The target is the outer membrane lipoprotein Blc of Gammaproteobacteria.

Target sequence: MRSLFCLLCGLLLTACTGMADGIRPVTGFQLDRYLGTWYEIARLDHSFERGLEEVSASYSLRDDGGVRVINRGKQSNGSWREAEGKAYFVDKPDEARLKVSFFGPFYGGYNVIDLDPDYQLSLVTSYNHDYLWILSRSPNPPKAKVDALVAKARGLGFATDKLIWVKQPG

Starting minibinder sequence: EEEFEVDEEEMKEAAEELAENGTDEDIRQYAKNAYKFALFNGMSKKSAESTIKKFYYLLKELLQ

Predicted structure:
Amino acid sequence: MRSLFCLLCGLLLTACTGMADGIRPVTGFQLDRYLGTWYEIARLDHSFERGLEEVSASYSLRDDGGVRVINRGKQSNGSWREAEGKAYFVDKPDEARLKVSFFGPFYGGYNVIDLDPDYQLSLVTSYNHDYLWILSRSPNPPKAKVDALVAKARGLGFATDKLIWVKQPG
Amino acid sequence: EEEFEVDEEEMKEAAEELAENGTDEDIRQYAKNAYKFALFNGMSKKSAESTIKKFYYLLKELLQ
């Protein structure tokens, strides 16, 4: 009689060690080309940015080798909200897998899972399928390129029918 | 599936700063904000409470 219990135990020990199935951060990542301002074109909504319009994220170098993150968004009453955070690579700096904090020791995931060669359009997730952002250097990126990213995200299991399309100037 | 991460060394540093320079109100406000941000970032209630207990344990050790 074969012992199946040993094989099942080994499989269970490897669960929950990575990102969702079929999702991998971009390799060959060049942080210096990713710095600057990105406009949020679409998101899967969460309370921390609910109702915000004209949302942008700006990335710059910190003195400690990390990334300074400045998120801005416009509230429905016309006033601006801003949050400053810090980000660090989880592993190698040429893999677009980072951790981001906006308060002390508490970190969430920031993973670039698609990025064009000219660093103009970025598909970002966190640590599960509930988090997704489409970021662009332009507030009005080409529709065909955005549609391709949406199709890719849908194929990866994201609920793209629930995307909030963010109003941007222009 | 990745979980929300707590940097244990940064938590220890925060406890050390509060033990040395913090008032009781500073400590309460830090714990309140930490719990709020943990839940806001998707940490379960149980995990957030466990994390705050670790913070208070570290602080108690430092204040002896």

Every structure and outcome here comes from a computational model, with no assay behind it.

Is the binder mutant E1Q/F4L predicted to weaken binding?

Prediction: No, it strengthens it greatly. In the binder's N-terminal loop, F4 lies against target F106 and Y107, whereas the smaller L4 rests on F106. Position 1 makes no steady contact either way. Elsewhere, binder E3 gains contact with target Y131, binder E5 with target Y127, and binder F40 forms a backbone hydrogen bond to target S47, while binder N41 loses one to target Y127. Leucine may let the loop settle better, though the two mutations are not tested apart. This mutant becomes the template, the design on which further mutations are made.

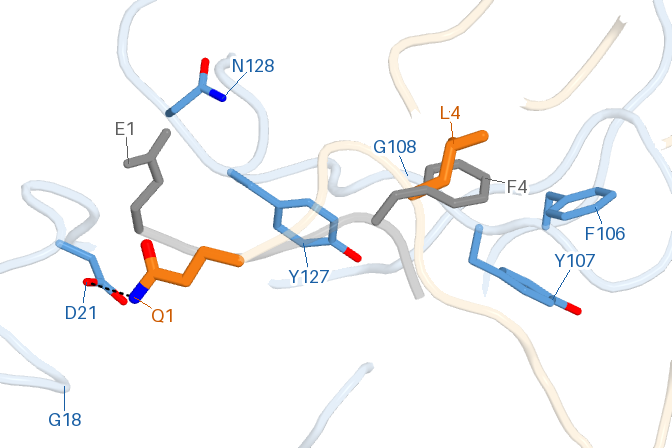
E1Q/F4L, with old side chains in gray, new ones in orange, and target residues including F106, Y107 and Y127 in blue. Dashes in these pictures mark polar contacts in a single prediction; some don't hold up in repeat predictions, and the text doesn't count them.

Would the A34E mutant be expected to bind more weakly than the template, or more strongly?

Prediction: Far more weakly, most likely. A34, in the binder's helix 2, nestles against target F103 and F106. With glutamate there, the model cannot place the binder with confidence. A larger, charged side chain probably finds neither room nor water between these aromatic rings.

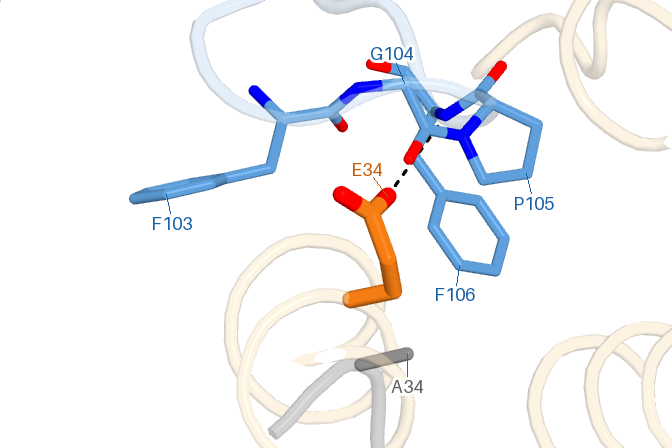
A34E beside target F103, G104, P105 and F106.

Is modelled binding impaired by E10D?

Prediction: Yes, impaired. E10, in the binder's helix 1, forms a salt bridge with target K86, touches target P105 and Y107, and hydrogen-bonds to that tyrosine. Aspartate keeps all of these, so the contacts do not explain the loss. Its shorter side chain may reach the same partners with poorer geometry.

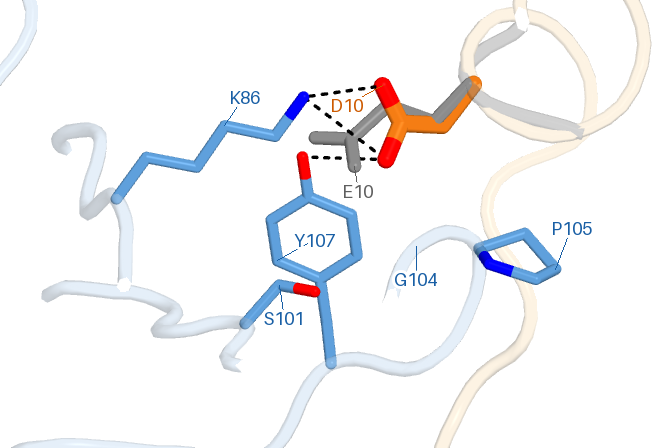
E10D near target K86, P105 and Y107, with the old binder laid onto the new pose.

Does E5Y/F37I leave predicted binding intact?

Prediction: No, it impairs binding severely. In the binder's loop, Y5 keeps the backbone hydrogen bond that E5 makes with target Y107, but leans on target L12 and Y107 in place of Y127. In helix 2, binder F37 spans target F102, F103 and F106, while isoleucine reaches only F103. The binder shifts, parting its E3 from target Y131 and its M43 from target F106. Losing the broad aromatic contact is a plausible cause, but either mutation could be responsible.

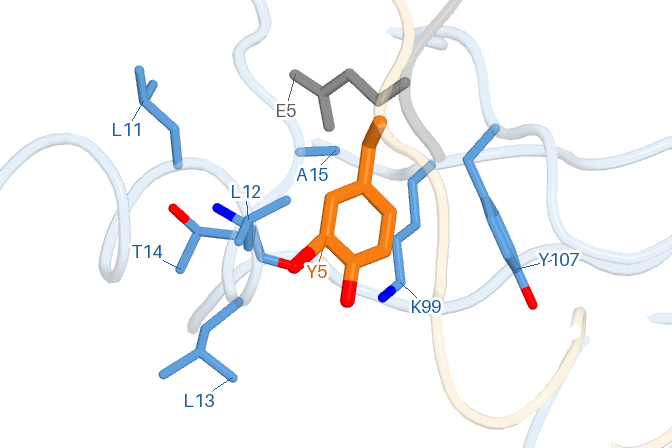
E5Y with target L12, K99 and Y107.

Would ordering L4I be expected to give me a better binder than I have now?

Prediction: No, a worse binder. Both isomers touch target F106 from the binder's loop, but other contacts disappear: binder E5 leaves target Y127, binder D7 loses its salt bridge to target K99, and binder F40 loses its backbone hydrogen bond to target S47. Isoleucine branches closer to the backbone, which may nudge the loop out of position.

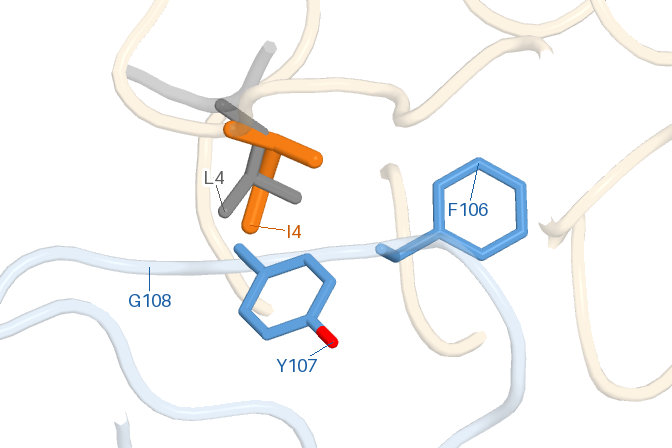
L4I near target F106, Y107 and G108, with the old binder laid onto the new pose.

Does D7V/F37W weaken binding in the model?

Prediction: Yes, sharply. The binder's loop residue D7 pairs with target K99, makes a backbone hydrogen bond with target P105, and lies against that proline and target Y107. Binder F37 meets target F102, F103 and F106. The mutant has no reliable bound arrangement. Valine cannot form the salt bridge and tryptophan may be too bulky, but their effects cannot be separated here.

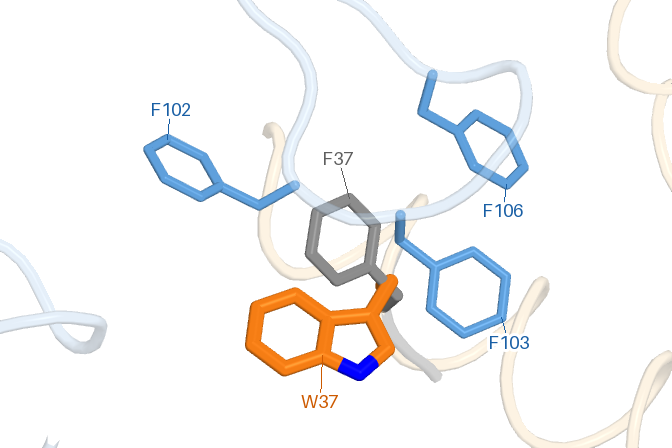
F37W near target F102, F103 and F106, with the mutant laid onto the template's pose.

Would the E3P mutant be predicted to bind more weakly than the template, or more strongly?

Prediction: More strongly, most likely. The binder's loop residue E3 hydrogen-bonds to target N128 and touches target Y131, but sits near the negative charge of target D130. Proline gives up the hydrogen bond and keeps the tyrosine contact, while binder V6 gains contact with target P105. Relief of charge repulsion, a stiffer loop, or both could account for the gain. E3P joins the template.

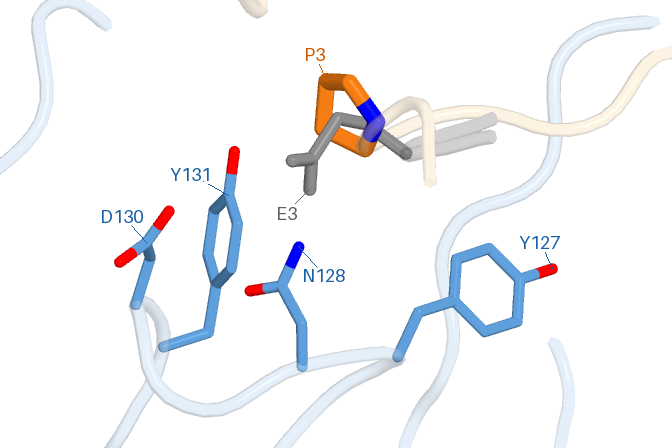
E3P beside target Y127, N128, D130 and Y131.

Is computed binding impaired by D7L?

Prediction: Yes, heavily. Binder D7 holds the loop to the target through a salt bridge with K99, a backbone hydrogen bond with P105 and contact with Y107. With leucine, the model finds no trustworthy placement. Both hydrophobic replacements tried here remove the charge, and this single mutation suggests that an acid facing the lysine matters in its own right.

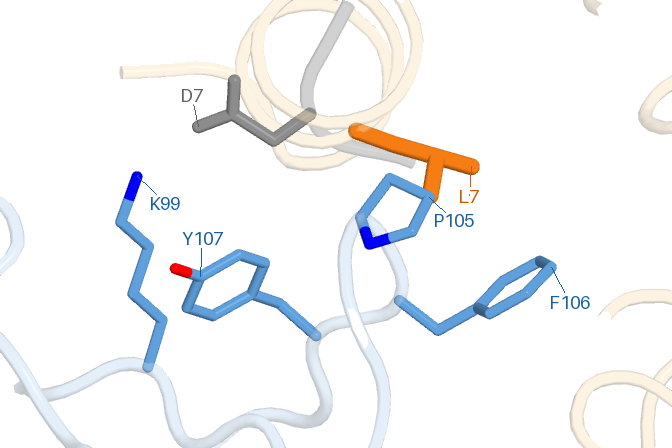
D7L near target K99, P105, F106 and Y107, with the mutant laid onto the template's pose.

Does M11L leave modelled binding intact?

Prediction: Yes, and it improves it. Methionine and leucine both rest on target P105 from the binder's helix 1, so no new contact explains the gain. Leucine suits helices and is less flexible, so it may offer the proline ring a steadier surface. M11L is carried into the template.

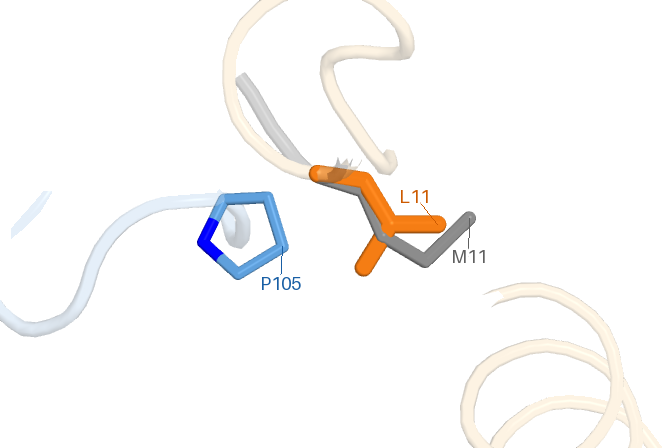
M11L beside target P105.

Would ordering Y30I give me a better predicted binder than the template?

Prediction: No, a much worse one. Y30, in the binder's helix 2, lies against target F103, which isoleucine only grazes. The shorter, branched side chain seems unable to replace the reach and flat face of an aromatic ring.

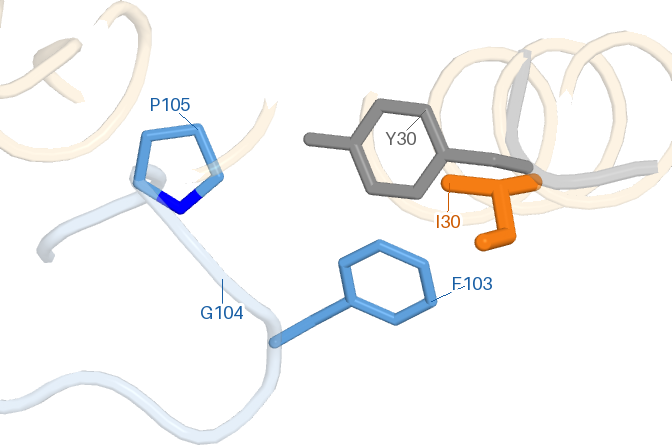
Y30I with target F103, G104 and P105.

Is L4E/F37N expected to weaken binding?

Prediction: Yes, drastically. In the template, the binder's loop residue L4 touches target F106 and Y107, and its helix 2 residue F37 covers target F102, F103 and F106. The mutant cannot be positioned with confidence. Both mutations put polar groups against an aromatic surface, where shedding water is probably costly, though the share of each is unknown.

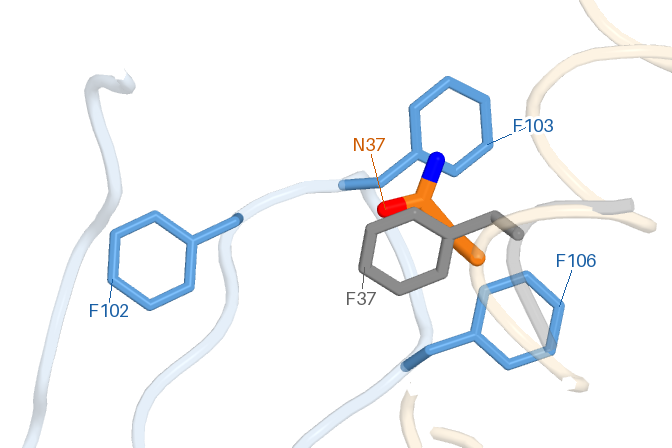
F37N with target F102, F103 and F106.

In the model, would the P3E/T51A mutant bind more weakly than the template, or more strongly?

Prediction: Much more weakly, most likely. Back in the binder's loop, E3 keeps the contact with target Y131 and adds a hydrogen bond to it. In helix 3, binder A51 touches target F106 as threonine does. These contacts leave the drop unexplained. Undoing the favorable proline probably contributes, and the smaller alanine may fit less snugly.

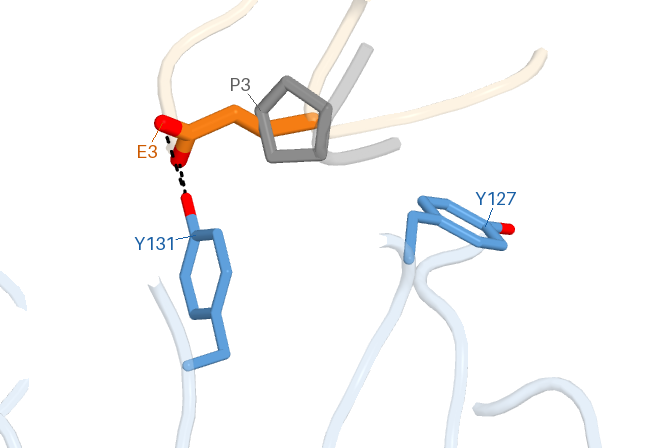
P3E beside target Y127 and Y131.

Is predicted binding impaired by P3E/L4F?

Prediction: Yes, badly. Both loop positions revert to their starting residues. Binder P3 rests on target Y131, whereas E3 only brushes target Y107, S126 and Y127. Binder L4 contacts target F106 and Y107, whereas F4 leaves F106 and lies against target Y107, G108 and Y127. Binder E5 also loses target Y127. The loop appears to seat differently, consistent with the earlier preference for proline and leucine.

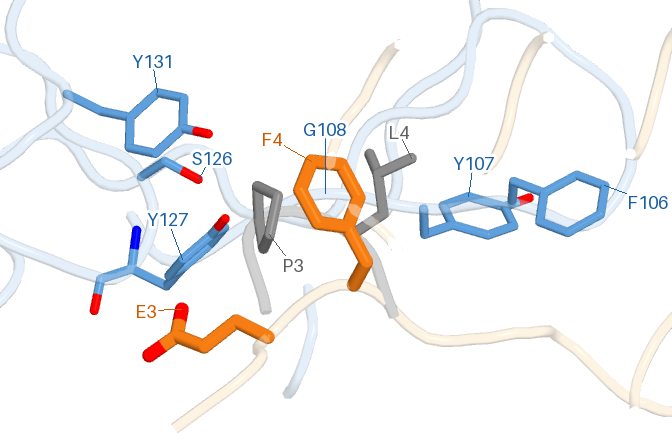
P3E/L4F with target F106, Y107, G108, S126, Y127 and Y131.

Does E10V leave computed binding intact?

Prediction: No, it impairs binding. From the binder's helix 1, valine touches target G104 and P105, but lacks glutamate's salt bridge to target K86 and its hydrogen bond and contact with target Y107. Together with E10D, this suggests that the position benefits from both the charge and the length of glutamate.

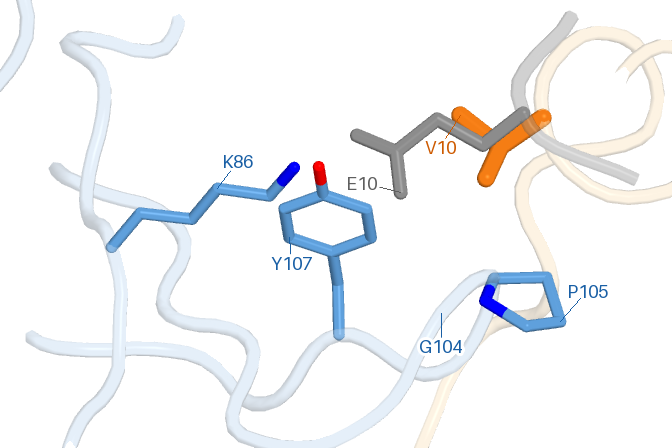
E10V with target K86, G104, P105 and Y107.

Would ordering A38I be predicted to give me a better binder than I have now?

Prediction: No, a worse binder. Isoleucine, like alanine, meets target F106 from the binder's helix 2. The binder's loop, however, loses contacts: P3 with target Y131, L4 with target F106, and E5 with target Y127. Bulk branching close to the helix backbone may disturb how helix and loop fit around the phenylalanine.

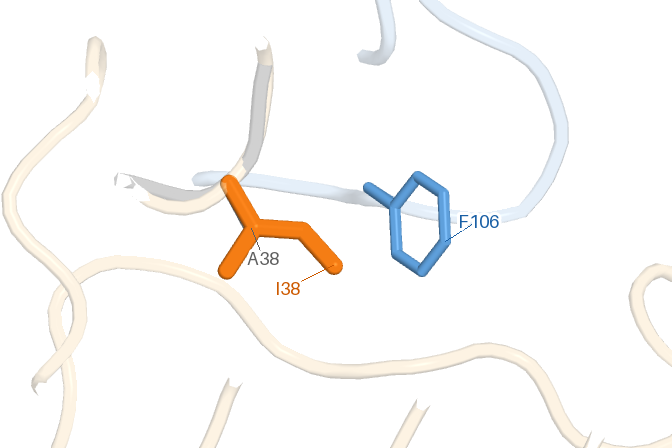
A38I beside target F106.

Does E2V weaken predicted binding?

Prediction: Yes, by a wide margin. In the template, the binder's loop residue E2 only skims target Y127, and valine makes no lasting contact, so the contacts do not account for so large an effect. In the starting design E2 forms a salt bridge with target R97, which hints that its charge may still help from a distance.

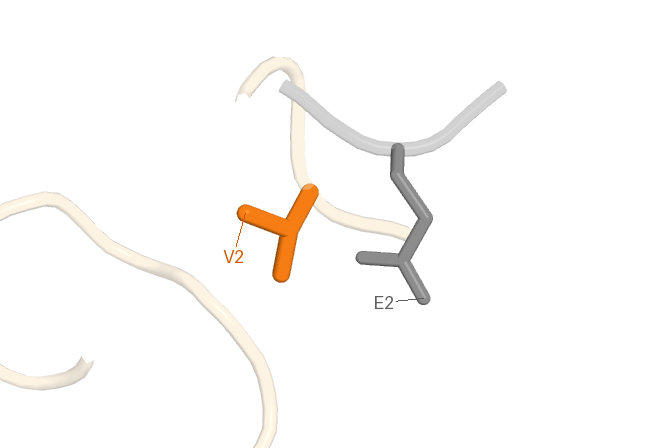
E2V, with no target residue close enough to be drawn.

Would the F40D/N41H mutant be expected to bind more weakly than the template, or more strongly?

Prediction: Probably neither; roughly equal. In the binder's helix 2, D40 keeps the backbone hydrogen bond to target S47 but loses phenylalanine's packing against target S47 and F48. Binder H41 settles against target F48, where N41 only brushes target F48 and Y131. Target Y127 gains contact with binder P3 and loses it with binder E5. The changes may offset each other, or this edge may simply be tolerant. The template stays as it is.

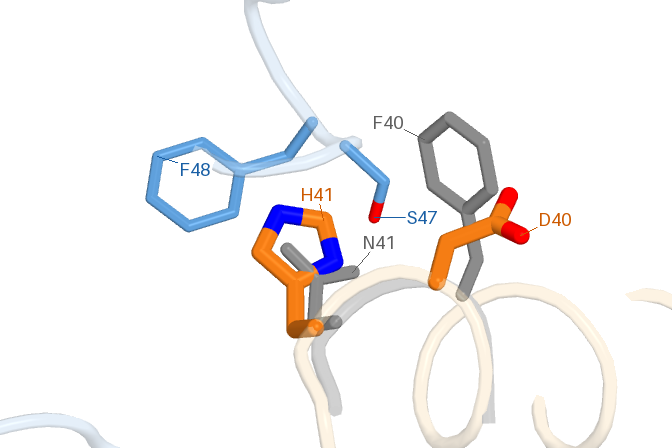
F40D/N41H beside target S47 and F48.

Does A38L leave binding intact in the model?

Prediction: Yes, essentially untouched. Leucine keeps alanine's contact with target F106 from the binder's helix 2. That ring gains contact with binder L11 and loses it with binder L4 and M43, apparently an even trade. Since leucine is tolerated, isoleucine's penalty more likely reflects shape than size. A38L is not carried forward.

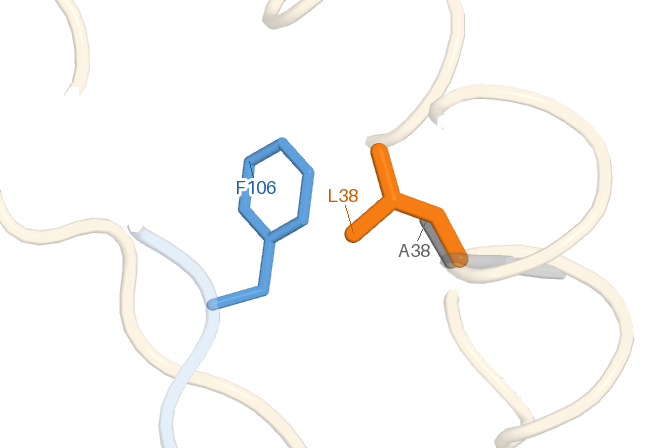
A38L beside target F106.

The best design overall is E1Q/E3P/F4L/M11L, which has a confidently modelled interface and is predicted to bind far better than the start.

Final sequence: QEPLEVDEEELKEAAEELAENGTDEDIRQYAKNAYKFALFNGMSKKSAESTIKKFYYLLKELLQ

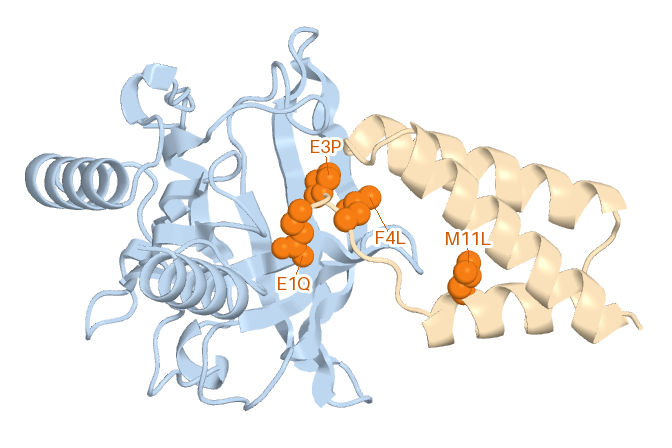
The final complex, with the target in pale blue, the binder in pale orange, and the side chains of E1Q/E3P/F4L/M11L as orange spheres.

The predictions favor a binder that wraps the target's largely aromatic stretch from F102 to Y107 in closely fitting nonpolar side chains. In the binder's helix 2, that means an aromatic Y30, a small A34, and alanine or leucine at 38. Phenylalanine also looks preferred at 37, although it is only replaced alongside other mutations. Binder L4 suits target F106, binder L11 suits target P105, and binder P3 rests on target Y131.

Around this core, the predictions favor backbone hydrogen bonds from binder positions 5 and 7, and acids facing the target's lysines: binder D7 for K99 and binder E10 for K86. Binder E2 is worth keeping despite its slight contact, while positions 40 and 41 accept at least one paired change. On the binder, the predictions argue against polar groups facing the aromatic core, hydrophobic replacements for those acids, a shorter acid at 10, and isoleucine at 4, 30 or 38.